# Designing a minibinder for a HAD family phosphatase

The target is a HAD family phosphatase from Lentisphaerota.

Target sequence: MKQERKIIALDIGNVCVSIHPERVIARMNLFPTPEILAVSARLECGLISEREWLDFFHEKTGHRLNDDEMIDAWNLIIGDTLSGMPEAVRGALKQGYSFVYLSDVSRFHLTECRRKCEFFHLAVDGVYSFDVGAQKPSEKMFREFERRHGTPCIYFDDRADNIEAARKFGWNAVQFKSSADFILPE

Starting binder: MTAEEFYEANKKKLSKKQQKEVEEIMKDNPDPEEVVRKLIKLFRSDPGFKEFGKEFLKQVEMLEKNQ

The two are predicted to dock like this:
């Protein structure tokens, strides 16, 4: 019989911090196209370097921004800690749970999440798409999480497709809309 | 391509009334972030913009989801 582990798998975007695409679009003055999103997805999967991403975006924005301004503009998408989540996370820790992030993210955004999320450092690990080489809802993300941490007792994510895929993979997955959904199985 | 370039290239797909609506948002809001927010709201709420805004909204949603 497999020993129950008290590991919570936790998405970052729209679970821990709010996400604001309008801020990036406005600051870069850049219409989001499939090409632009594909290049950013490649960065999130570790398939291109940060320098390659920057060079591409400099071309698309007409060299109007320097490197730091571009990174700052890209990071504007990362908002503040979601209401109620610091309390929910600390309560779970007191009950003996641990957290591990499971997130599609670039290193740029991960750095900003560390800065913006009040409880970011309370997690014991993070499974990130740029390390795995794939994004959710790919099974590779769920398999890598399980390889490192076993099956989580519960997984929170705001995206219905991720939740559907996690459930098919055998996880107890709950679609997150607000901290009111943060209900632990024990 | 900028958001202004996209609009200029595609505005003939909208009625003159619809063009005026978009152009008033762009004119009346000096903050580019507020312009984008209001355009997203307009394209989501008004069925008359369904086809015009479809690709833009898809890409906005994909940008949000990939975080």
């Amino acid at each position: 019989m497999k020993q129950e582990r008290k590991i919570i798998a936790l998405d970052i975007g729209n679970v821990c911090v709010s996400i604001h695409p309008e801020r990036v679009i406005a600051r870069m003055n850049l219409f989001p196209t499939p090409e632009i999103l594909a290049v950013s997805a490649r960065l999130e999967c570790g398939l291109i370097s940060e320098r390659e991403w920057l060079d591409f975006f400099h071309e698309k924005t007409g060299h109007r921004l320097n490197d730091d301004e571009m990174i700052d503009a890209w990071n504007l998408i990362i908002g503040d800690t979601l209401s109620g989540m610091p309390e929910a996370v600390r309560g779970a820790l007191k009950q003996g749970y641990s957290f591990v992030y499971l997130s599609d993210v670039s290193r740029f955004h991960l750095t900003e999440c560390r800065r913006k999320c009040e409880f970011f450092h309370l997690a014991v690990d993070g499974v990130y798409s740029f390390d795995v080489g794939a994004q959710k809802p790919s099974e590779k993300m769920f398999r890598e999480f399980e390889r490192r941490h076993g099956t989580p007792c519960i997984y929170f994510d705001d995206r219905a497709d991720n939740i559907e895929a996690a459930r098919k993979f055998g996880w107890n997955a709950v679609q997150f809309k607000s901290s009111a959904d943060f209900i632990l199985p024990e | 391509m900028t958001a202004e370039e996209f609009y200029e290239a595609n505005k003939k797909k909208l009625s003159k009334k619809q063009q005026k609506e978009v152009e008033e948002i762009m004119k009346d809001n000096p903050d580019p972030e507020e312009v984008v927010r209001k355009l997203i709201k307009l394209f989501r709420s008004d069925p008359g913009f369904k086809e015009f805004g479809k690709e833009f909204l898809k890409q906005v949603e994909m940008l949000e989801k990939n975080q």

All structures and binding outcomes here are computed predictions, with no experiment behind them.

## The binder's ends and helix 4

What does E64S + N66L do at the binder's C-terminal end?

Result: Predicted binding is essentially unchanged, so the starting design remains the running best. Serine gives up glutamate's hydrogen bond to target N14, while leucine gains packing against target S40, A41 and E44. The two may offset each other.

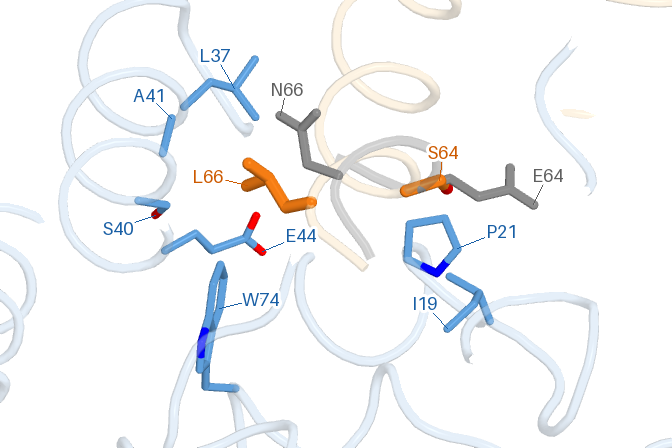
E64S + N66L near target I19, P21, S40, A41 and E44, with old side chains gray, new ones orange and target residues blue. In every panel, a dashed line is a polar contact in that particular model; only those that persist from model to model count as bonds in the text.

How does T2Q + I40V, in the N-terminal loop and helix 3, fare?

Result: The predicted effect is strongly negative. Glutamine hydrogen-bonds to target N29, where threonine packed, and valine loses isoleucine's faint contact with target E22. These small differences do not explain the drop.

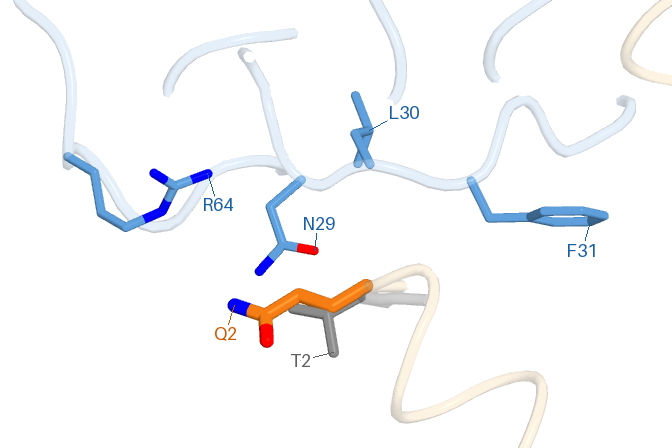
T2Q beside target N29, L30 and F31.

What happens with L63E in helix 4?

Result: It is predicted to weaken binding greatly. Leucine sits among target P21, I25, L37, W74 and I77, and glutamate keeps only L37 and I77. Burying a charge in this hydrophobic pocket is probably costly.

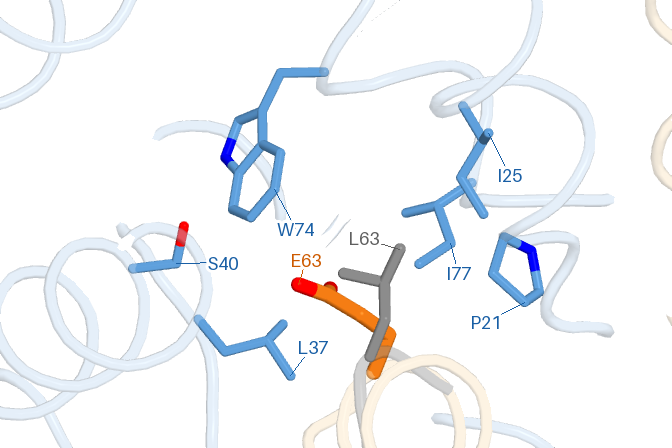
L63E among target P21, I25, L37, W74 and I77.

What about F6W + F56I, in helices 1 and 4?

Result: The pair is predicted to weaken binding. Both positions still touch target F31, but the smaller isoleucine misses target I25 and P32. Binder E33 also loses its salt bridge to target R23. Either change could be responsible.

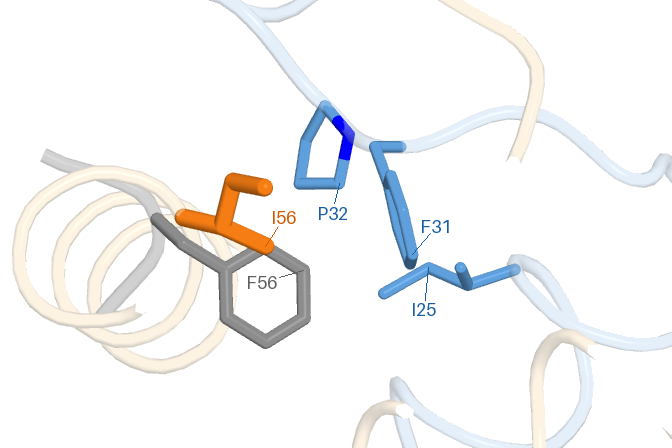
F56I near target I25, F31 and P32.

How does T2L + E64S compare with the running best?

Result: Its predicted effect is negative. Leucine only grazes target N29, where threonine packed, and serine again drops the bond to target N14. E64S was tolerated alongside N66L, which casts suspicion on T2L without isolating it.

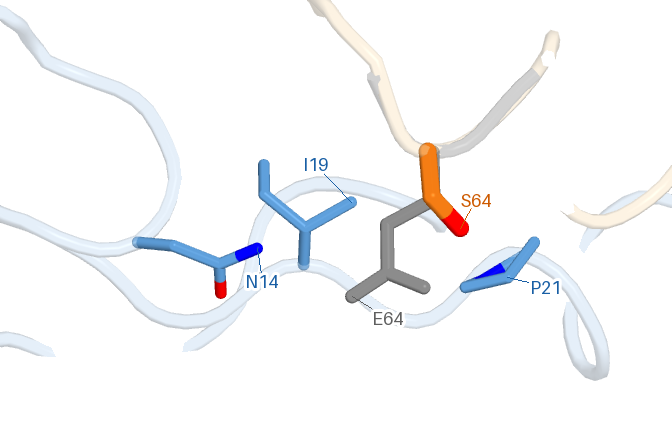
E64S near target N14, I19 and P21.

## Helix 3 and the neighboring helices

What follows from P32L + V36H in binder helix 3?

Result: The variant is predicted to weaken binding sharply. Leucine gains packing on target A26 and N29, but histidine retains only I25 of valine's contacts with target E22, I25 and A26. A polar ring may fit poorly here, or removing proline may disturb the helix start.

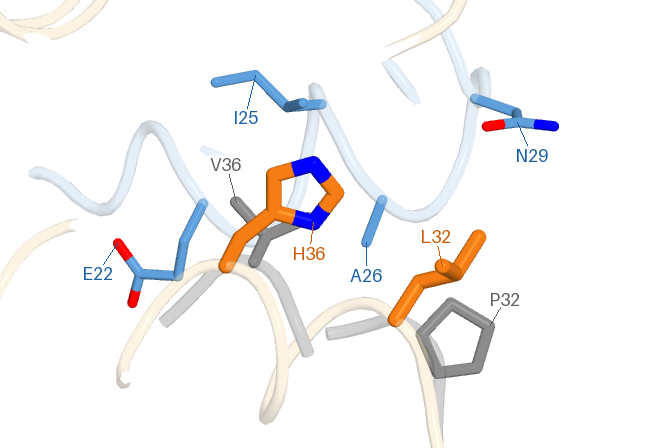
P32L + V36H facing target E22, I25, A26 and N29.

What does L63F do?

Result: The predicted effect is negative. Phenylalanine keeps leucine's partners and adds target V24 and P32, yet binder F56 loses target P32 and binder Q59 loses target T33. The larger ring may crowd its neighbors, so extra contacts need not mean a better fit.

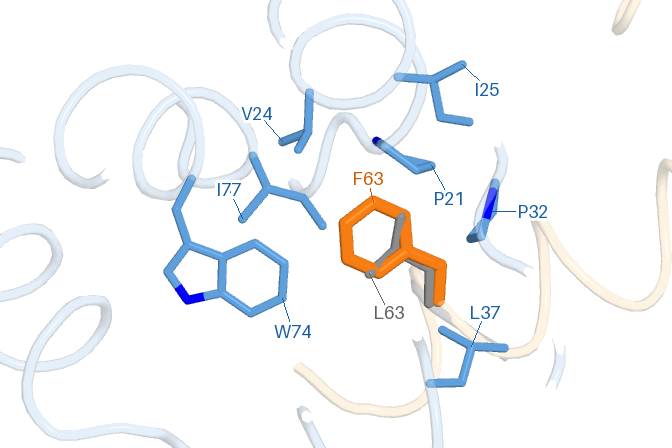
L63F among target P21, V24, I25, P32, L37, W74 and I77.

How does M1F + E64M, near opposite ends of the binder, turn out?

Result: It is predicted to weaken binding. Position 1 bonds to target F31 through its backbone, and phenylalanine adds nothing to that. Methionine still packs on target I19 and P21 but loses the N14 bond, while binder Q67 loses its bond to target E44. The blame cannot be divided.

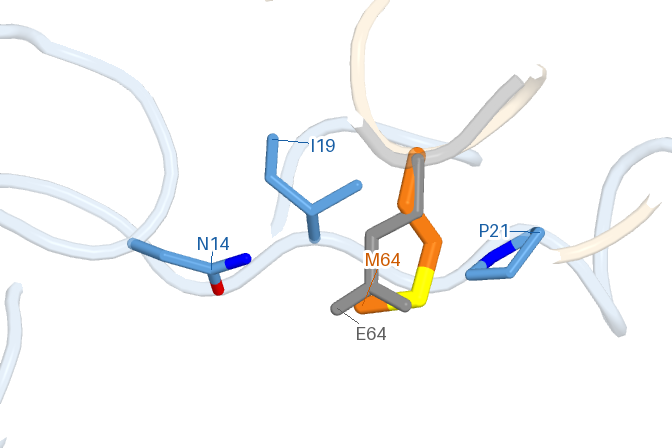
E64M beside target N14, I19 and P21.

What is the effect of E33D + K65E, in helices 3 and 4?

Result: The predicted effect is heavily negative. The shorter aspartate loses the salt bridge to target R23, which may outweigh escaping the like charge of target E22. Glutamate at 65 keeps lysine's contacts with target R159 but forms no salt bridge, despite its opposite charge.

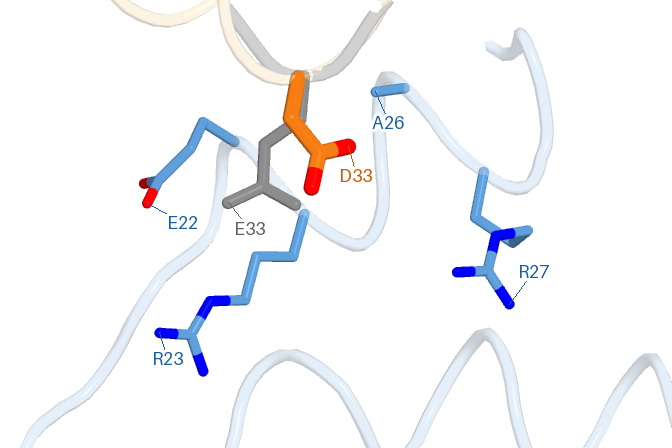
E33D near target E22, R23, A26 and R27.

## Around the target's F31 loop

How does A3N + Q59L, in helices 1 and 4, perform?

Result: It is predicted to strengthen binding and becomes the running best. Alanine hardly reached the target, whereas asparagine hydrogen-bonds to target N29 and the backbones of I25 and F31. Leucine packs on target F31, T33, P34 and L37, a largely nonpolar surface that plausibly suits it better than glutamine. Both changes carry forward, and either may supply the gain.

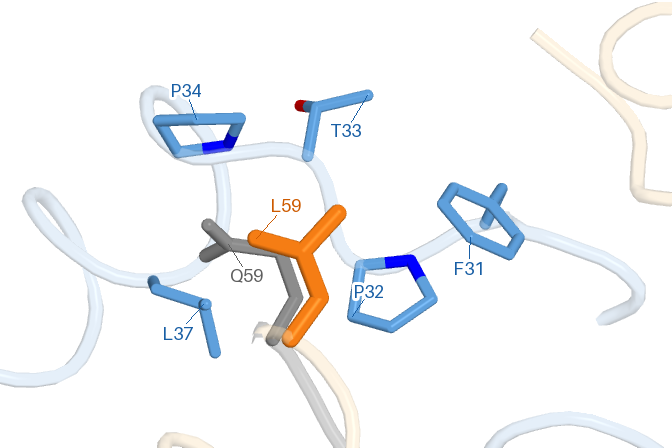
Q59L against target F31, P32, T33, P34 and L37.

What happens on adding F6K + E64D?

Result: The predicted effect is severely negative. The binder can no longer be placed reliably, so its new contacts are unknown. Lysine removes an aromatic partner for target F31, and aspartate shortens the side chain that reached target N14, but the cause stays uncertain.

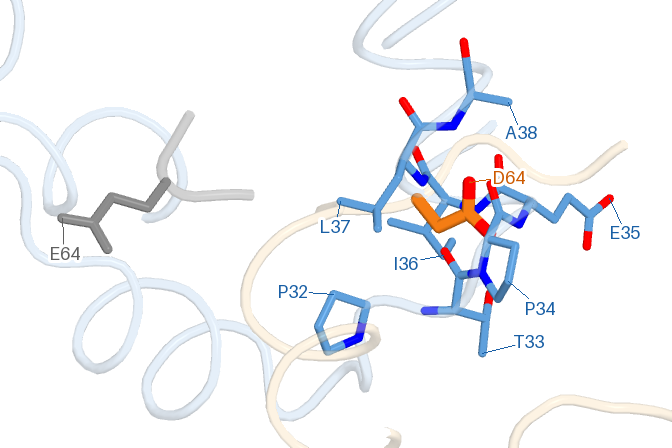
E64D, with the variant overlaid on the earlier design's pose, shown with target residues P32 through A38.

What about T2R + N3Y at the N-terminus?

Result: This pair is predicted to weaken binding substantially. Arginine contacts target N29, F31 and the K60 backbone, but tyrosine makes no lasting contact, erasing asparagine's hydrogen bonds. Binder M1 also loses its bond to target F31. The small amide probably fits this loop in a way the ring cannot.

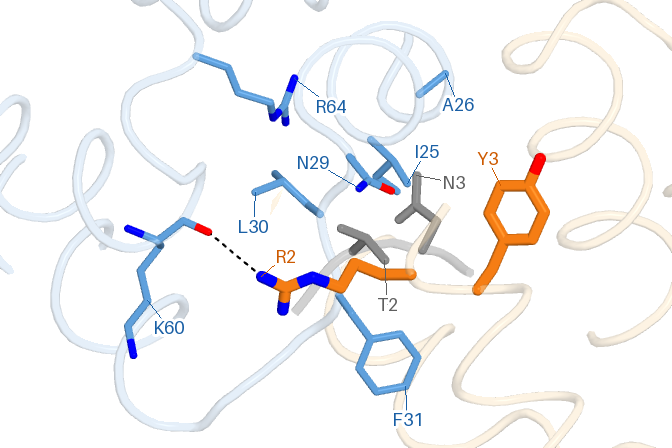
T2R + N3Y near target I25, N29, F31 and K60.

What does F6Y do in helix 1?

Result: It is predicted to strengthen binding, and it joins the running best. Tyrosine packs on target F31 just as phenylalanine did. No new bond to the hydroxyl appears, so the contacts leave this gain unexplained.

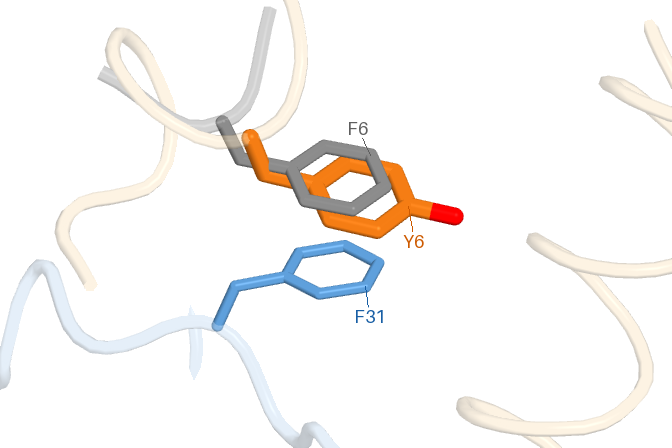
F6Y against target F31.

## The termini and the face of helix 4

How does M1Q + Q67N, at the two termini, fare?

Result: The predicted effect is negative. Position 1 keeps its backbone bond to target F31. Asparagine retains the bond to target H109 and gains a backbone bond to G13, but falls short of I77, while binder K65 loses its bond to target R159. Reduced reach may matter, though M1Q could contribute.

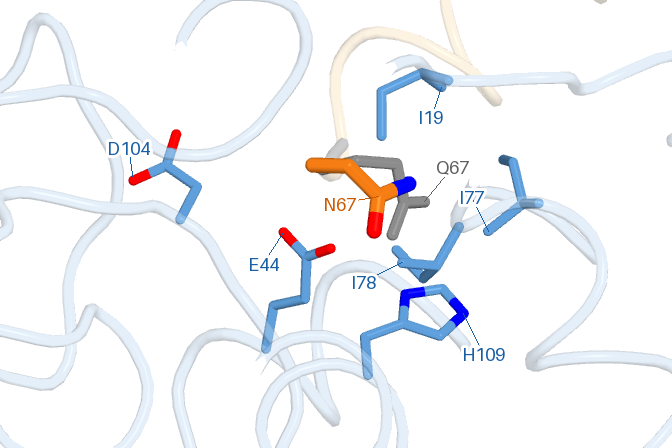
Q67N near target I19, I77 and H109.

What comes of F52Y + E64A, both in helix 4?

Result: The variant is predicted to strengthen binding, so both changes enter the running best. Neither ring at 52 touches the target consistently. Alanine keeps target P21 but gives up I19 and N14, showing that the N14 bond is dispensable here. Binder Q67 regains a backbone bond to target G13. Alanine's helix-forming tendency may help, but neither change is tested alone.

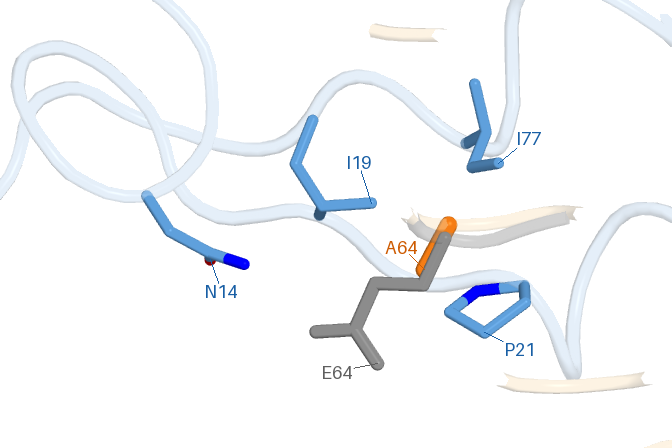
E64A near target N14, I19, P21 and I77.

What does L63D do to this design?

Result: It is predicted to weaken binding drastically. Aspartate leaves leucine's pocket and holds no stable target contact. The binder shifts, and its N3 loses the bonds to the target's I25 and F31 backbones. As with glutamate, charge seems ill-suited to this site.

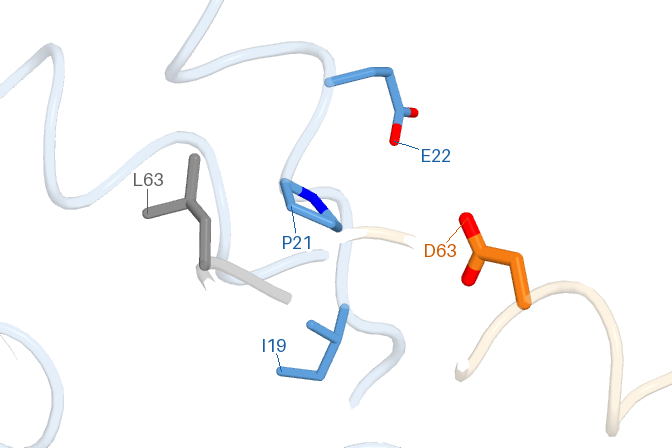
L63D near target I19, P21 and E22, with the old binder overlaid on the new pose.

And M62N, also in helix 4?

Result: The predicted effect is neutral, and M62 stays. Asparagine touches target L37 as methionine did, although binder L59 loses that contact. Position 62 appears less demanding than its neighbor 63.

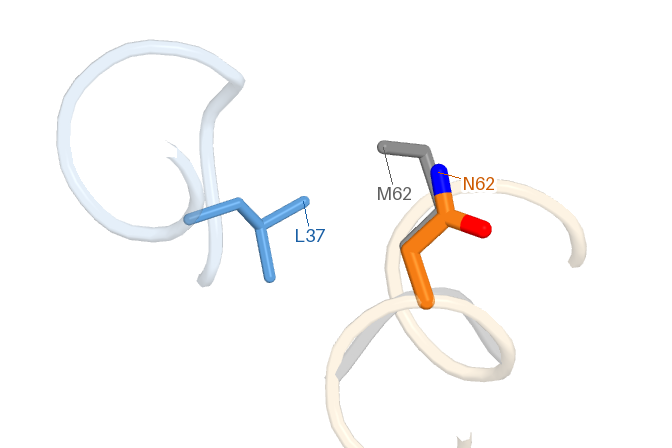
M62N beside target L37.

## What the target wants from a binder

The best design carries A3N + F6Y + F52Y + Q59L + E64A and is predicted to bind much more strongly than the starting one.

Final binder: MTNEEYYEANKKKLSKKQQKEVEEIMKDNPDPEEVVRKLIKLFRSDPGFKEYGKEFLKLVEMLAKNQ

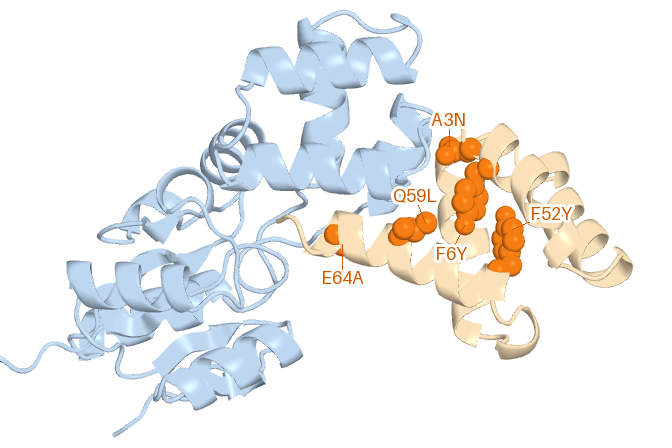
The whole final complex, with the target pale blue, the binder pale orange and side chains that differ from the start as orange spheres.

The predictions favor a hydrophobic center on binder helix 4. Leucine at 63 fills the pocket formed by target P21, I25, P32, L37 and W74, with binder F56, L59 and V60 packing alongside. Around target F31, they favor tyrosine over phenylalanine at binder position 6 and, on evidence from paired changes, a small hydrogen-bonding amide at 3 next to T2.

Paired changes also support keeping binder V36 against target I25, E33 long enough to bridge to target R23, and Q67 reaching target I77 and H109. Position 64 can be as small as alanine, and 62 tolerates a polar side chain.

The clearest things to avoid are an acidic residue or a bulky ring at 63. Lysine at 6, tyrosine at 3, histidine at 36 and aspartate at 33 are also suspect, though each appears only with a second change.